Q: The target is a NIPSNAP family protein from Microbacteriaceae: MITIHLRYQIDPEQLDTFTEYGRRWIRLVNRLGGDHHGYFLPAEGDNDEAFALFSFPSLAAYEQYRRAAETDQECIDAYELVRGTGCIVRFERRFQTPLFGDAAVMGEPA

The starting antibody Fv, numbered sequentially along each chain, is: VH: EVQLVQSGAEVKKPGASVKVSCKASGYEITDYSIYWVRQAPGQGLEWIGEIHIDFGIKNFNEKFKSRATLTVDTSTSTAYLELSSLRSEDTAVYYCARNSRDFYWGQGTLVTVSS VL: DIQMTQSPSSLSASVGDRVTITCKASQNVKNRLAWFQQKPGKAPKGLIRSASKLLSGVPSRFSGSGSGTDFTLTISSLQPEDFATYYCQQLYSSSWTFGQGTKVEIK

Predicted structure:
């Protein structure tokens, strides 16, 4: 199990665009074999910072997802939301081993 | 702080290929699209294409799609445009640019195609 | 491809004049339009993105308006450093086409 941690710096004036981008990628990662844990948007403190977390069974599965996304029309459409807008100023990607809490408390269907 | 520094001028014969480099500094090259534009002498700007490594995206002006290759070497933070089957009308200044909140441009690379 | 047509192709103006340049898209590009300034021998410089959003360090005498297919760049009071060629670019389709340019010259 590998978790991908994305840290974004965004344009605060384009938060609505970023929110739609995040909403789409939650669904797209899940459709393409991942498990998305959510986007975390600015609330208090810095108004230009956001995070996203999602997991795959392995780095190989993550790599397959990356290849599939390159030609997937919905993934291309999601990229087009931010392409040329300056909405995403920069981001960092890290790969981590997850430590999740008790699965019985999570309550997610199989 | 953000800089795009391009390779020097080149002279090529018709039918040859050219590879123009664009070295990025002040940021991680994988974080943004790099796109390429050319300008023939006395003429306007013409968009060639873009590459975004982290999204795995390449987009091309249809005019160049069969002859242009866009790559990025992440270990040297350098983007490349290769244009094959050169013709005299490919003589131009070639620019790399980064599209983000602001636009950043390389200084340009003159490519001259003459027999 | 989306064709971008600028008007006029060139104009002559004096320091202090109000200058208006138009850009028409062959298809709806929403607000995905940028304006650039270019001086001879130099790389282009971004002025405006998203049709009307002024970029960092660009003087407030520059403004953009429009949406869909019809766009306008306005310079409210022309300065000596504003004599240049101006380009619009649509950032909507997969191929980001430029207008042919508008040269602003001293009268």
């Amino acid at each position: 199990m590998i978790t991908i941690h994305l840290r974004y710096q965004i344009d605060p004036e384009q938060l609505d665009t970023f929110t739609e981008y995040g909403r789409r990628w939650i669904r797209l990662v899940n459709r393409l074999g991942g498990d998305h844990h959510g986007y975390f948007l600015p609330a208090e403190g810095d108004n230009d910072e956001a995070f996203a977390l999602f997991s795959f069974p392995s780095l190989a599965a993550y790599e397959q997802y990356r290849r599939a996304a390159e030609t997937d029309q919905e993934c291309i459409d999601a990229y087009e939301l931010v392409r040329g807008t300056g909405c995403i100023v920069r981001f960092e990607r890290r790969f981590q081993t997850p430590l999740f809490g008790d699965a019985a408390v999570m309550g997610e269907p199989a | 702080e953000v800089q795009l520094v391009q390779s020097g001028a080149e002279v090529k014969k018709p039918g040859a290929s050219v590879k123009v480099s664009c070295k990025a500094s002040g940021y991680e090259i994988t974080d943004y699209s790099i796109y390429w534009v050319r300008q023939a002498p006395g003429q306007g700007l013409e968009w060639i294409g873009e590459i975004h490594i982290d999204f795995g995206i390449k987009n091309f002006n249809e005019k160049f799609k069969s002859r242009a290759t866009l790559t990025v070497d992440t270990s040297t933070s350098t983007a490349y445009l290769e244009l094959s089957s050169l013709r005299s009308e490919d003589t131009a200044v070639y620019y790399c640019a980064r599209n983000s909140r602001d636009f950043y441009w390389g200084q340009g690379t003159l490519v001259t195609v003459s027999s | 491809d989306i064709q971008m047509t600028q008007s006029p192709s060139s104009l002559s103006a004096s320091v202090g004049d109000r200058v208006t340049i138009t850009c028409k898209a062959s298809q709806n590009v929403k607000n995905r339009l940028a304006w650039f300034q270019q001086k001879p021998g130099k790389a282009p410089k971004g002025l405006i993105r998203s049709a009307s959003k002024l970029l960092s360090g660009v003087p407030s005498r520059f403004s953009g308006s429009g949406s869909g297919t019809d766009f306008t760049l306005t310079i409210s009071s022309l300065q000596p450093e504003d004599f240049a060629t101006y380009y619009c670019q649509q950032l909507y389709s997969s191929s980001w086409t430029f207008g042919q340019g508008t040269k602003v010259e001293i009268k």

A: All structures and binding effects here are computed, not measured.

Q: The first step pairs heavy-chain p.Phe55Leu in CDR-H2 with light-chain p.Trp96Tyr in CDR-L3. Phe55 rests against target Tyr21 and Tyr79, and Trp96 against target Arg83 and Gly84. With only these differences, would binding stay the same?

A: No, it is predicted to decrease, so the starting design remains the running best. No reliable pose emerges, and this step cannot separate the two mutations.

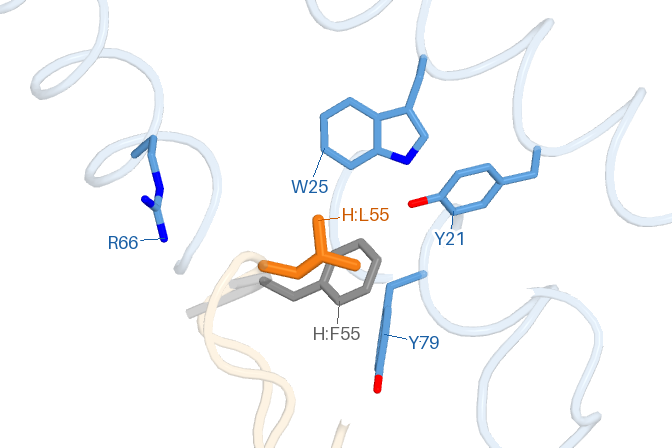
Heavy-chain p.Phe55Leu, old side chain gray and new orange, with target Tyr21, Trp25, Arg66 and Tyr79 in blue. Here and below, any dashes link polar atoms that lie close in one sampled model; the description keeps to bonds found in a majority of the models.

Q: Does the antibody bind better with light-chain p.Trp96Tyr alone?

A: No, predicted binding is worse, and tryptophan stays. The pose is uncertain, but the smaller ring may cover target Arg83 and Gly84 less well.

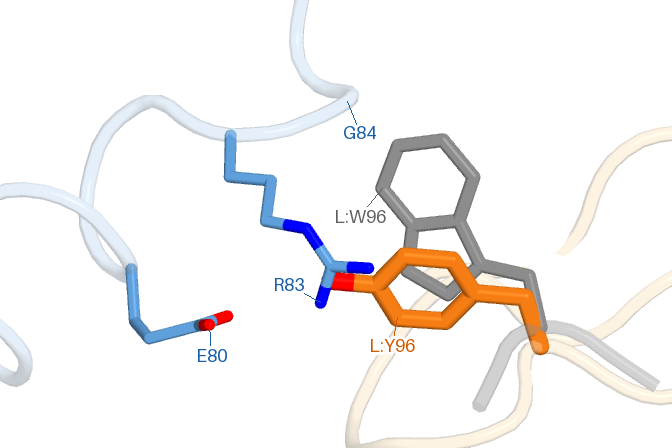
Light-chain p.Trp96Tyr, overlaid on the earlier pose, with target Glu80, Arg83 and Gly84.

Q: Light-chain Ser93 and Ser94 hydrogen-bond to target Arg83 through their backbones. Evaluate p.Ser93Phe with p.Ser94Phe: better, worse or equivalent?

A: Worse in the prediction, so both are dropped. There is no dependable pose; two adjacent rings might distort the loop.

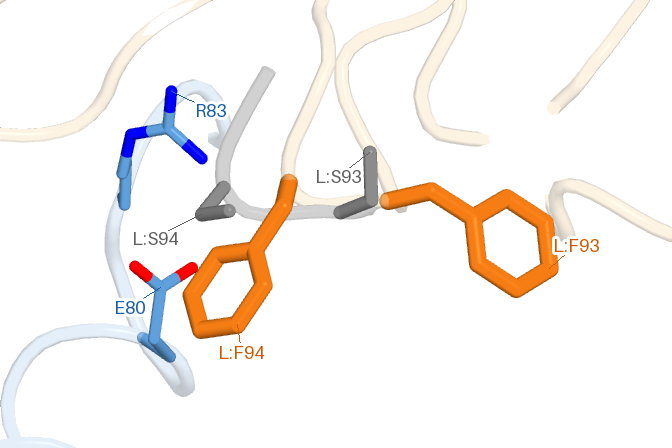
Light-chain p.Ser93Phe and p.Ser94Phe with target Glu80 and Arg83.

Q: Heavy-chain Ile57 lies against target Tyr79. Would p.Ile57Val alone leave binding unchanged?

A: Yes, predicted binding is about the same, and isoleucine stays. Valine only grazes target Ile76. Contacts shift elsewhere, perhaps cancelling out: heavy-chain Asp31 gains a salt bridge to target Arg93, while heavy-chain Asp54 loses its backbone hydrogen bond to target Arg66.

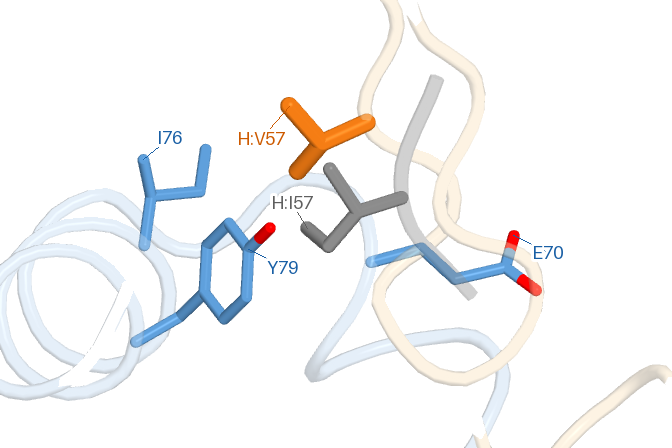
Heavy-chain p.Ile57Val with target Glu70, Ile76 and Tyr79.

Q: Light-chain Arg32, in CDR-L1, hydrogen-bonds to the target backbone at Glu80, Leu81 and Arg83, and touches Thr85. Does p.Arg32Pro improve binding?

A: No, it is predicted to weaken it, so arginine stays. The variant cannot be placed confidently, but proline cannot donate those hydrogen bonds, a likely cause.

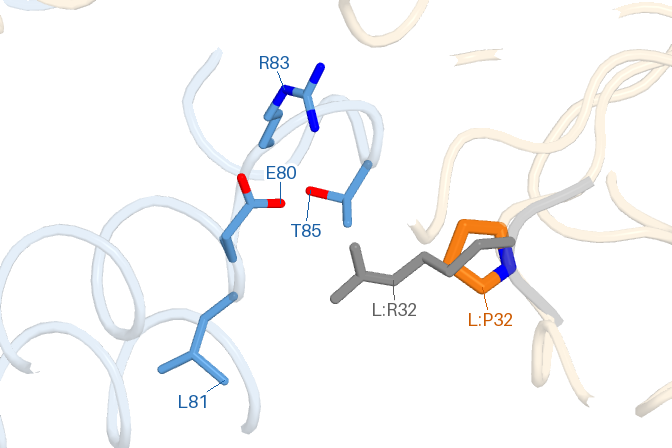
Light-chain p.Arg32Pro, overlaid on the earlier pose, with target Glu80, Leu81, Arg83 and Thr85.

Q: Heavy-chain His52, in CDR-H2, leans on target Tyr79. Is p.His52Gly better, worse or equivalent?

A: Better, as computed, and it becomes the running best. Glycine hardly reaches Tyr79, but heavy-chain Ile53 now meets target Ile88 and Phe91, and heavy-chain Phe55 trades target Tyr79 for Trp25. Removing the ring probably lets the loop settle differently, outweighing heavy-chain Tyr32's lost contacts with target Val89.

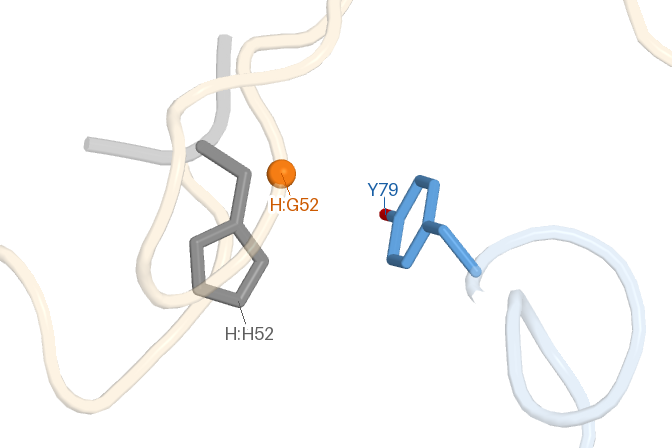
Heavy-chain p.His52Gly with target Tyr79.

Q: Heavy-chain Thr30, in CDR-H1, just brushes target Phe91 and Arg93. With p.Thr30Ile as the only difference, would binding hold steady?

A: Yes, roughly, in the prediction, so threonine stays. Isoleucine makes the same glancing contacts, probably burying little extra surface.

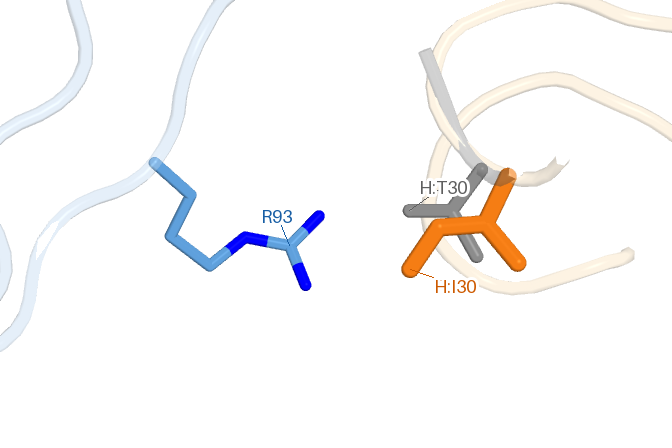
Heavy-chain p.Thr30Ile with target Arg93.

Q: Heavy-chain Asp54 now forms salt bridges with target Arg66 and Arg93, bonds to Arg66 through its backbone and touches Phe91. Heavy-chain Phe55 contacts target Trp25, Tyr65, Arg66 and Ala69. Is binding better with p.Asp54Glu and p.Phe55Gln?

A: Yes, predicted binding improves, and both carry forward. Glu54 gives up the salt bridges but hydrogen-bonds to target Tyr8 and Tyr21, packing against them and Phe91, while its backbone bonds to Arg66 and Arg93. Gln55 still touches target Trp25 and hydrogen-bonds to Tyr65. A longer acid and an amide plausibly suit these tyrosine hydroxyls, though neither can be credited alone.

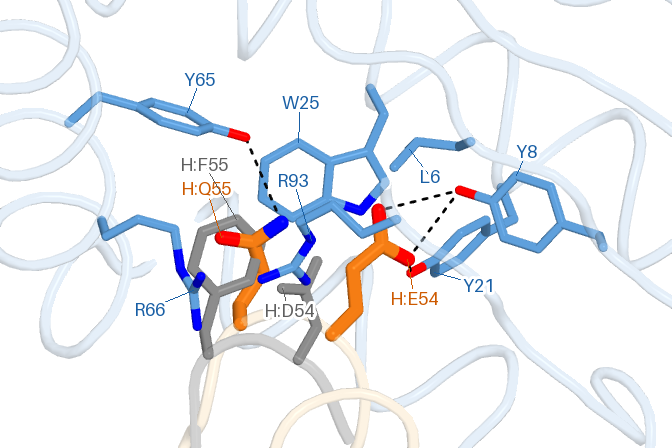
Heavy-chain p.Asp54Glu and p.Phe55Gln with target Leu6, Tyr8, Tyr21, Trp25, Tyr65, Arg66 and Arg93.

Q: Heavy-chain Gly52 scarcely contacts target Tyr79. Evaluate p.Gly52Val: better, worse or equivalent?

A: Far worse by prediction, so glycine stays. No trustworthy pose results. Since glycine also beats histidine, the loop probably needs its small size or backbone freedom.

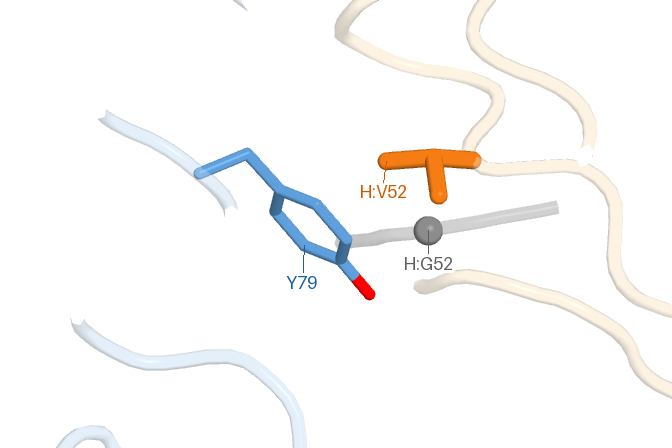
Heavy-chain p.Gly52Val with target Tyr79.

Q: Heavy-chain Asp31 touches target Phe91, and heavy-chain Gly56 skims target Arg66 and Glu70. Would binding stay the same with p.Asp31Glu and p.Gly56Asn?

A: No, it is predicted to increase, and both join the running best. Glu31 lies along target Arg90, Phe91 and Glu92, with a salt bridge to Arg90 and a backbone-to-backbone hydrogen bond with Phe91. Asn56 hydrogen-bonds to target Arg66. Together these gains seem to outweigh placing Glu31 near the like-charged Glu92.

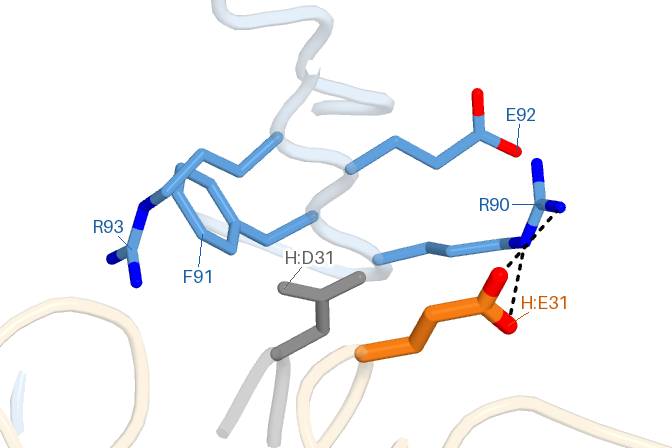
Heavy-chain p.Asp31Glu with target Arg90, Phe91, Glu92 and Arg93.

Q: Heavy-chain Ser33 and Asn99 have no stable target contact, while light-chain Ser93 bonds to target Arg83 through its backbone. Do p.Ser33Pro, p.Asn99Ile and p.Ser93Gly together improve binding?

A: Yes, modelled binding is better, and all three are kept. Pro33 and Ile99 still lack lasting contacts, Gly93 retains the bond, and light-chain Arg32 gains one to the backbone of target Gly84. These contacts do not clearly explain the gain.

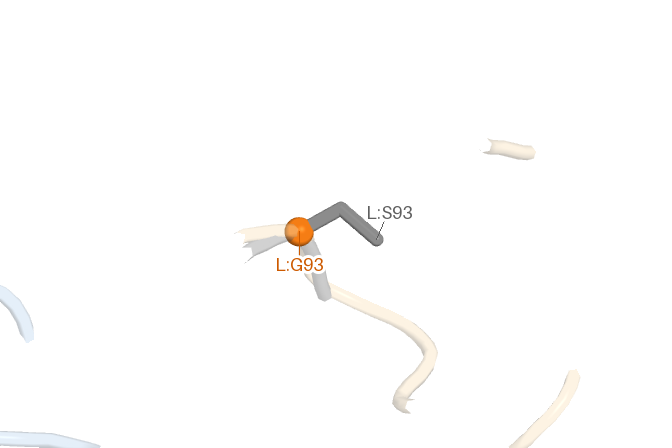
Light-chain p.Ser93Gly, with no target residue close enough to draw.

Q: Heavy-chain Glu54 hydrogen-bonds to target Tyr8 and Tyr21 and touches Phe91. Is p.Glu54Asn better, worse or equivalent?

A: Far worse, as predicted, so glutamate stays. The pose is unresolved; asparagine, shorter and neutral, probably cannot engage both tyrosines.

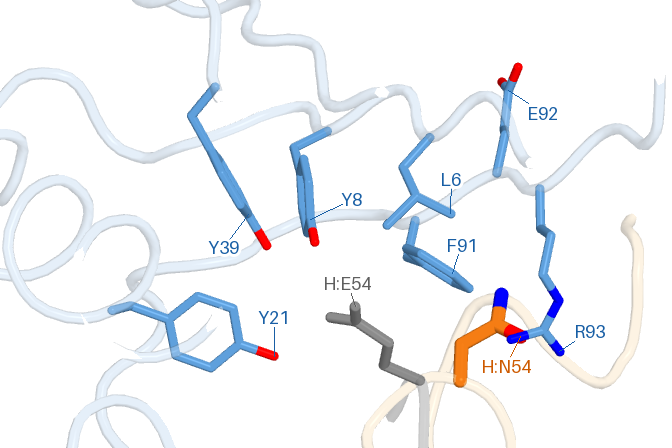
Heavy-chain p.Glu54Asn, overlaid on the earlier pose, with target Leu6, Tyr8, Tyr21, Tyr39, Phe91, Glu92 and Arg93.

Q: Beside that glutamate, heavy-chain Gln55 contacts target Trp25 and Ala69 and hydrogen-bonds to Tyr65. Would heavy-chain p.Glu54Val with p.Gln55Tyr leave binding unchanged?

A: No, computed binding falls sharply, and neither is kept. No convincing pose appears. Valine's side chain cannot hydrogen-bond and tyrosine may fit poorly, so either could contribute.

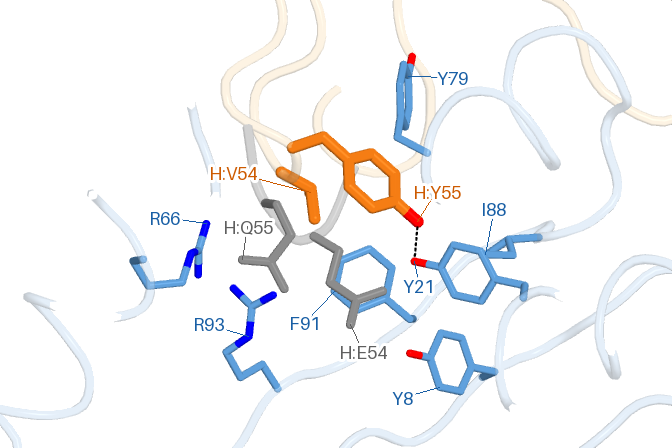
Heavy-chain p.Glu54Val and p.Gln55Tyr with target Tyr8, Tyr21, Arg66, Tyr79, Ile88, Phe91 and Arg93.

Q: Heavy-chain Glu28 has no persistent target contact, and heavy-chain Ile53 rests on target Phe91. Is binding better with p.Glu28Thr and p.Ile53Pro?

A: Yes, it is predicted to be better, making this the running best. Thr28 remains unengaged, and Pro53 only grazes target Tyr79, Phe91 and Arg93. Heavy-chain Glu54 regains packing against target Tyr21, heavy-chain Asn56 swaps its bond to target Arg66 for contact with Glu70, and light-chain Leu91 meets target Gly84. Proline may stiffen CDR-H2 in a useful shape, but its effect is not isolated.

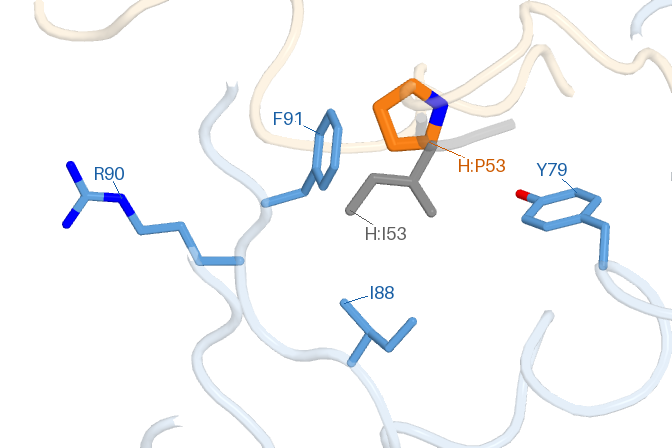
Heavy-chain p.Ile53Pro with target Tyr79, Ile88, Arg90 and Phe91.

Q: Light-chain Ser94 bonds to target Arg83 through its backbone. Evaluate p.Ser94Arg: better, worse or equivalent?

A: About equivalent in the prediction, so serine stays. Arginine keeps the bond, presumably because it needs only the backbone.

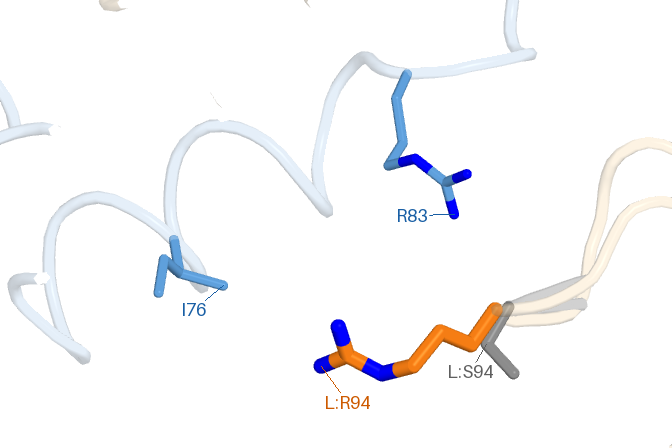
Light-chain p.Ser94Arg with target Ile76 and Arg83.

Q: Heavy-chain Tyr32 sits against target Val89 and Arg90, and heavy-chain Glu54 links target Tyr8 and Tyr21. Would binding stay the same with p.Tyr32Trp and p.Glu54Asp?

A: No, predicted binding drops steeply, and both are discarded. The variant has no reliable pose. Aspartate keeps the charge but may fall short of the tyrosines, and tryptophan's bulk could also hurt.

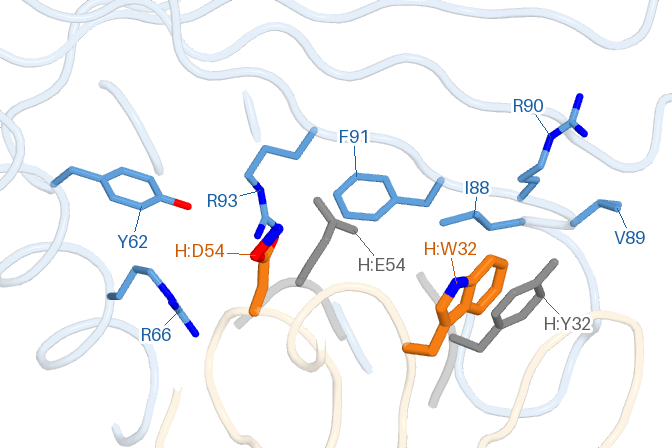
Heavy-chain p.Tyr32Trp and p.Glu54Asp with target Tyr62, Arg66, Ile88, Val89, Arg90, Phe91 and Arg93.

Q: Which design is best overall?

A: The one combining heavy-chain p.Glu28Thr, p.Asp31Glu, p.Ser33Pro, p.His52Gly, p.Ile53Pro, p.Asp54Glu, p.Phe55Gln, p.Gly56Asn and p.Asn99Ile with light-chain p.Ser93Gly. It is predicted to bind far better than the start, with a confidently modelled interface.

Its sequence is: VH: EVQLVQSGAEVKKPGASVKVSCKASGYTITEYPIYWVRQAPGQGLEWIGEIGPEQNIKNFNEKFKSRATLTVDTSTSTAYLELSSLRSEDTAVYYCARISRDFYWGQGTLVTVSS VL: DIQMTQSPSSLSASVGDRVTITCKASQNVKNRLAWFQQKPGKAPKGLIRSASKLLSGVPSRFSGSGSGTDFTLTISSLQPEDFATYYCQQLYGSSWTFGQGTKVEIK

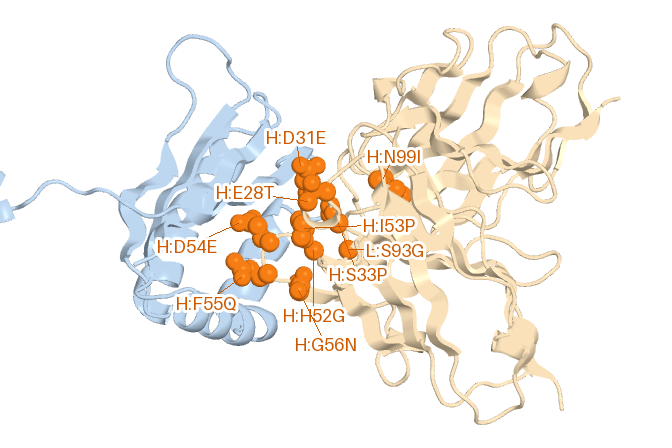
The final complex, target pale blue and antibody pale orange, with side chains that differ from the start as orange spheres.

Q: What does this target want from a binder?

A: In heavy-chain CDR-H2, the predictions favor glycine at 52, a glutamate at 54 long enough to reach target Tyr8 and Tyr21, and glutamine at 55 against target Trp25 and Tyr65. Along the target strand from Val89 to Glu92, they favor heavy-chain Glu31 and Tyr32, a long acid beside an aromatic ring. Several of these residues arrive in combinations, so their individual shares are uncertain.

Around target Arg83 to Thr85, they favor light-chain Arg32 as a hydrogen-bond donor, the broad ring of light-chain Trp96, and backbone bonds from light-chain positions 93 and 94. Modelled salt bridges also join heavy-chain Glu50 and Lys58 to target Arg83 and Glu70, respectively, and light-chain Lys53 to target Glu13, though no step tests them.

The predictions argue against histidine or valine at heavy-chain 52, shorter side chains at heavy-chain 54, proline at light-chain 32, tyrosine at light-chain 96, and paired phenylalanines at light-chain 93 and 94.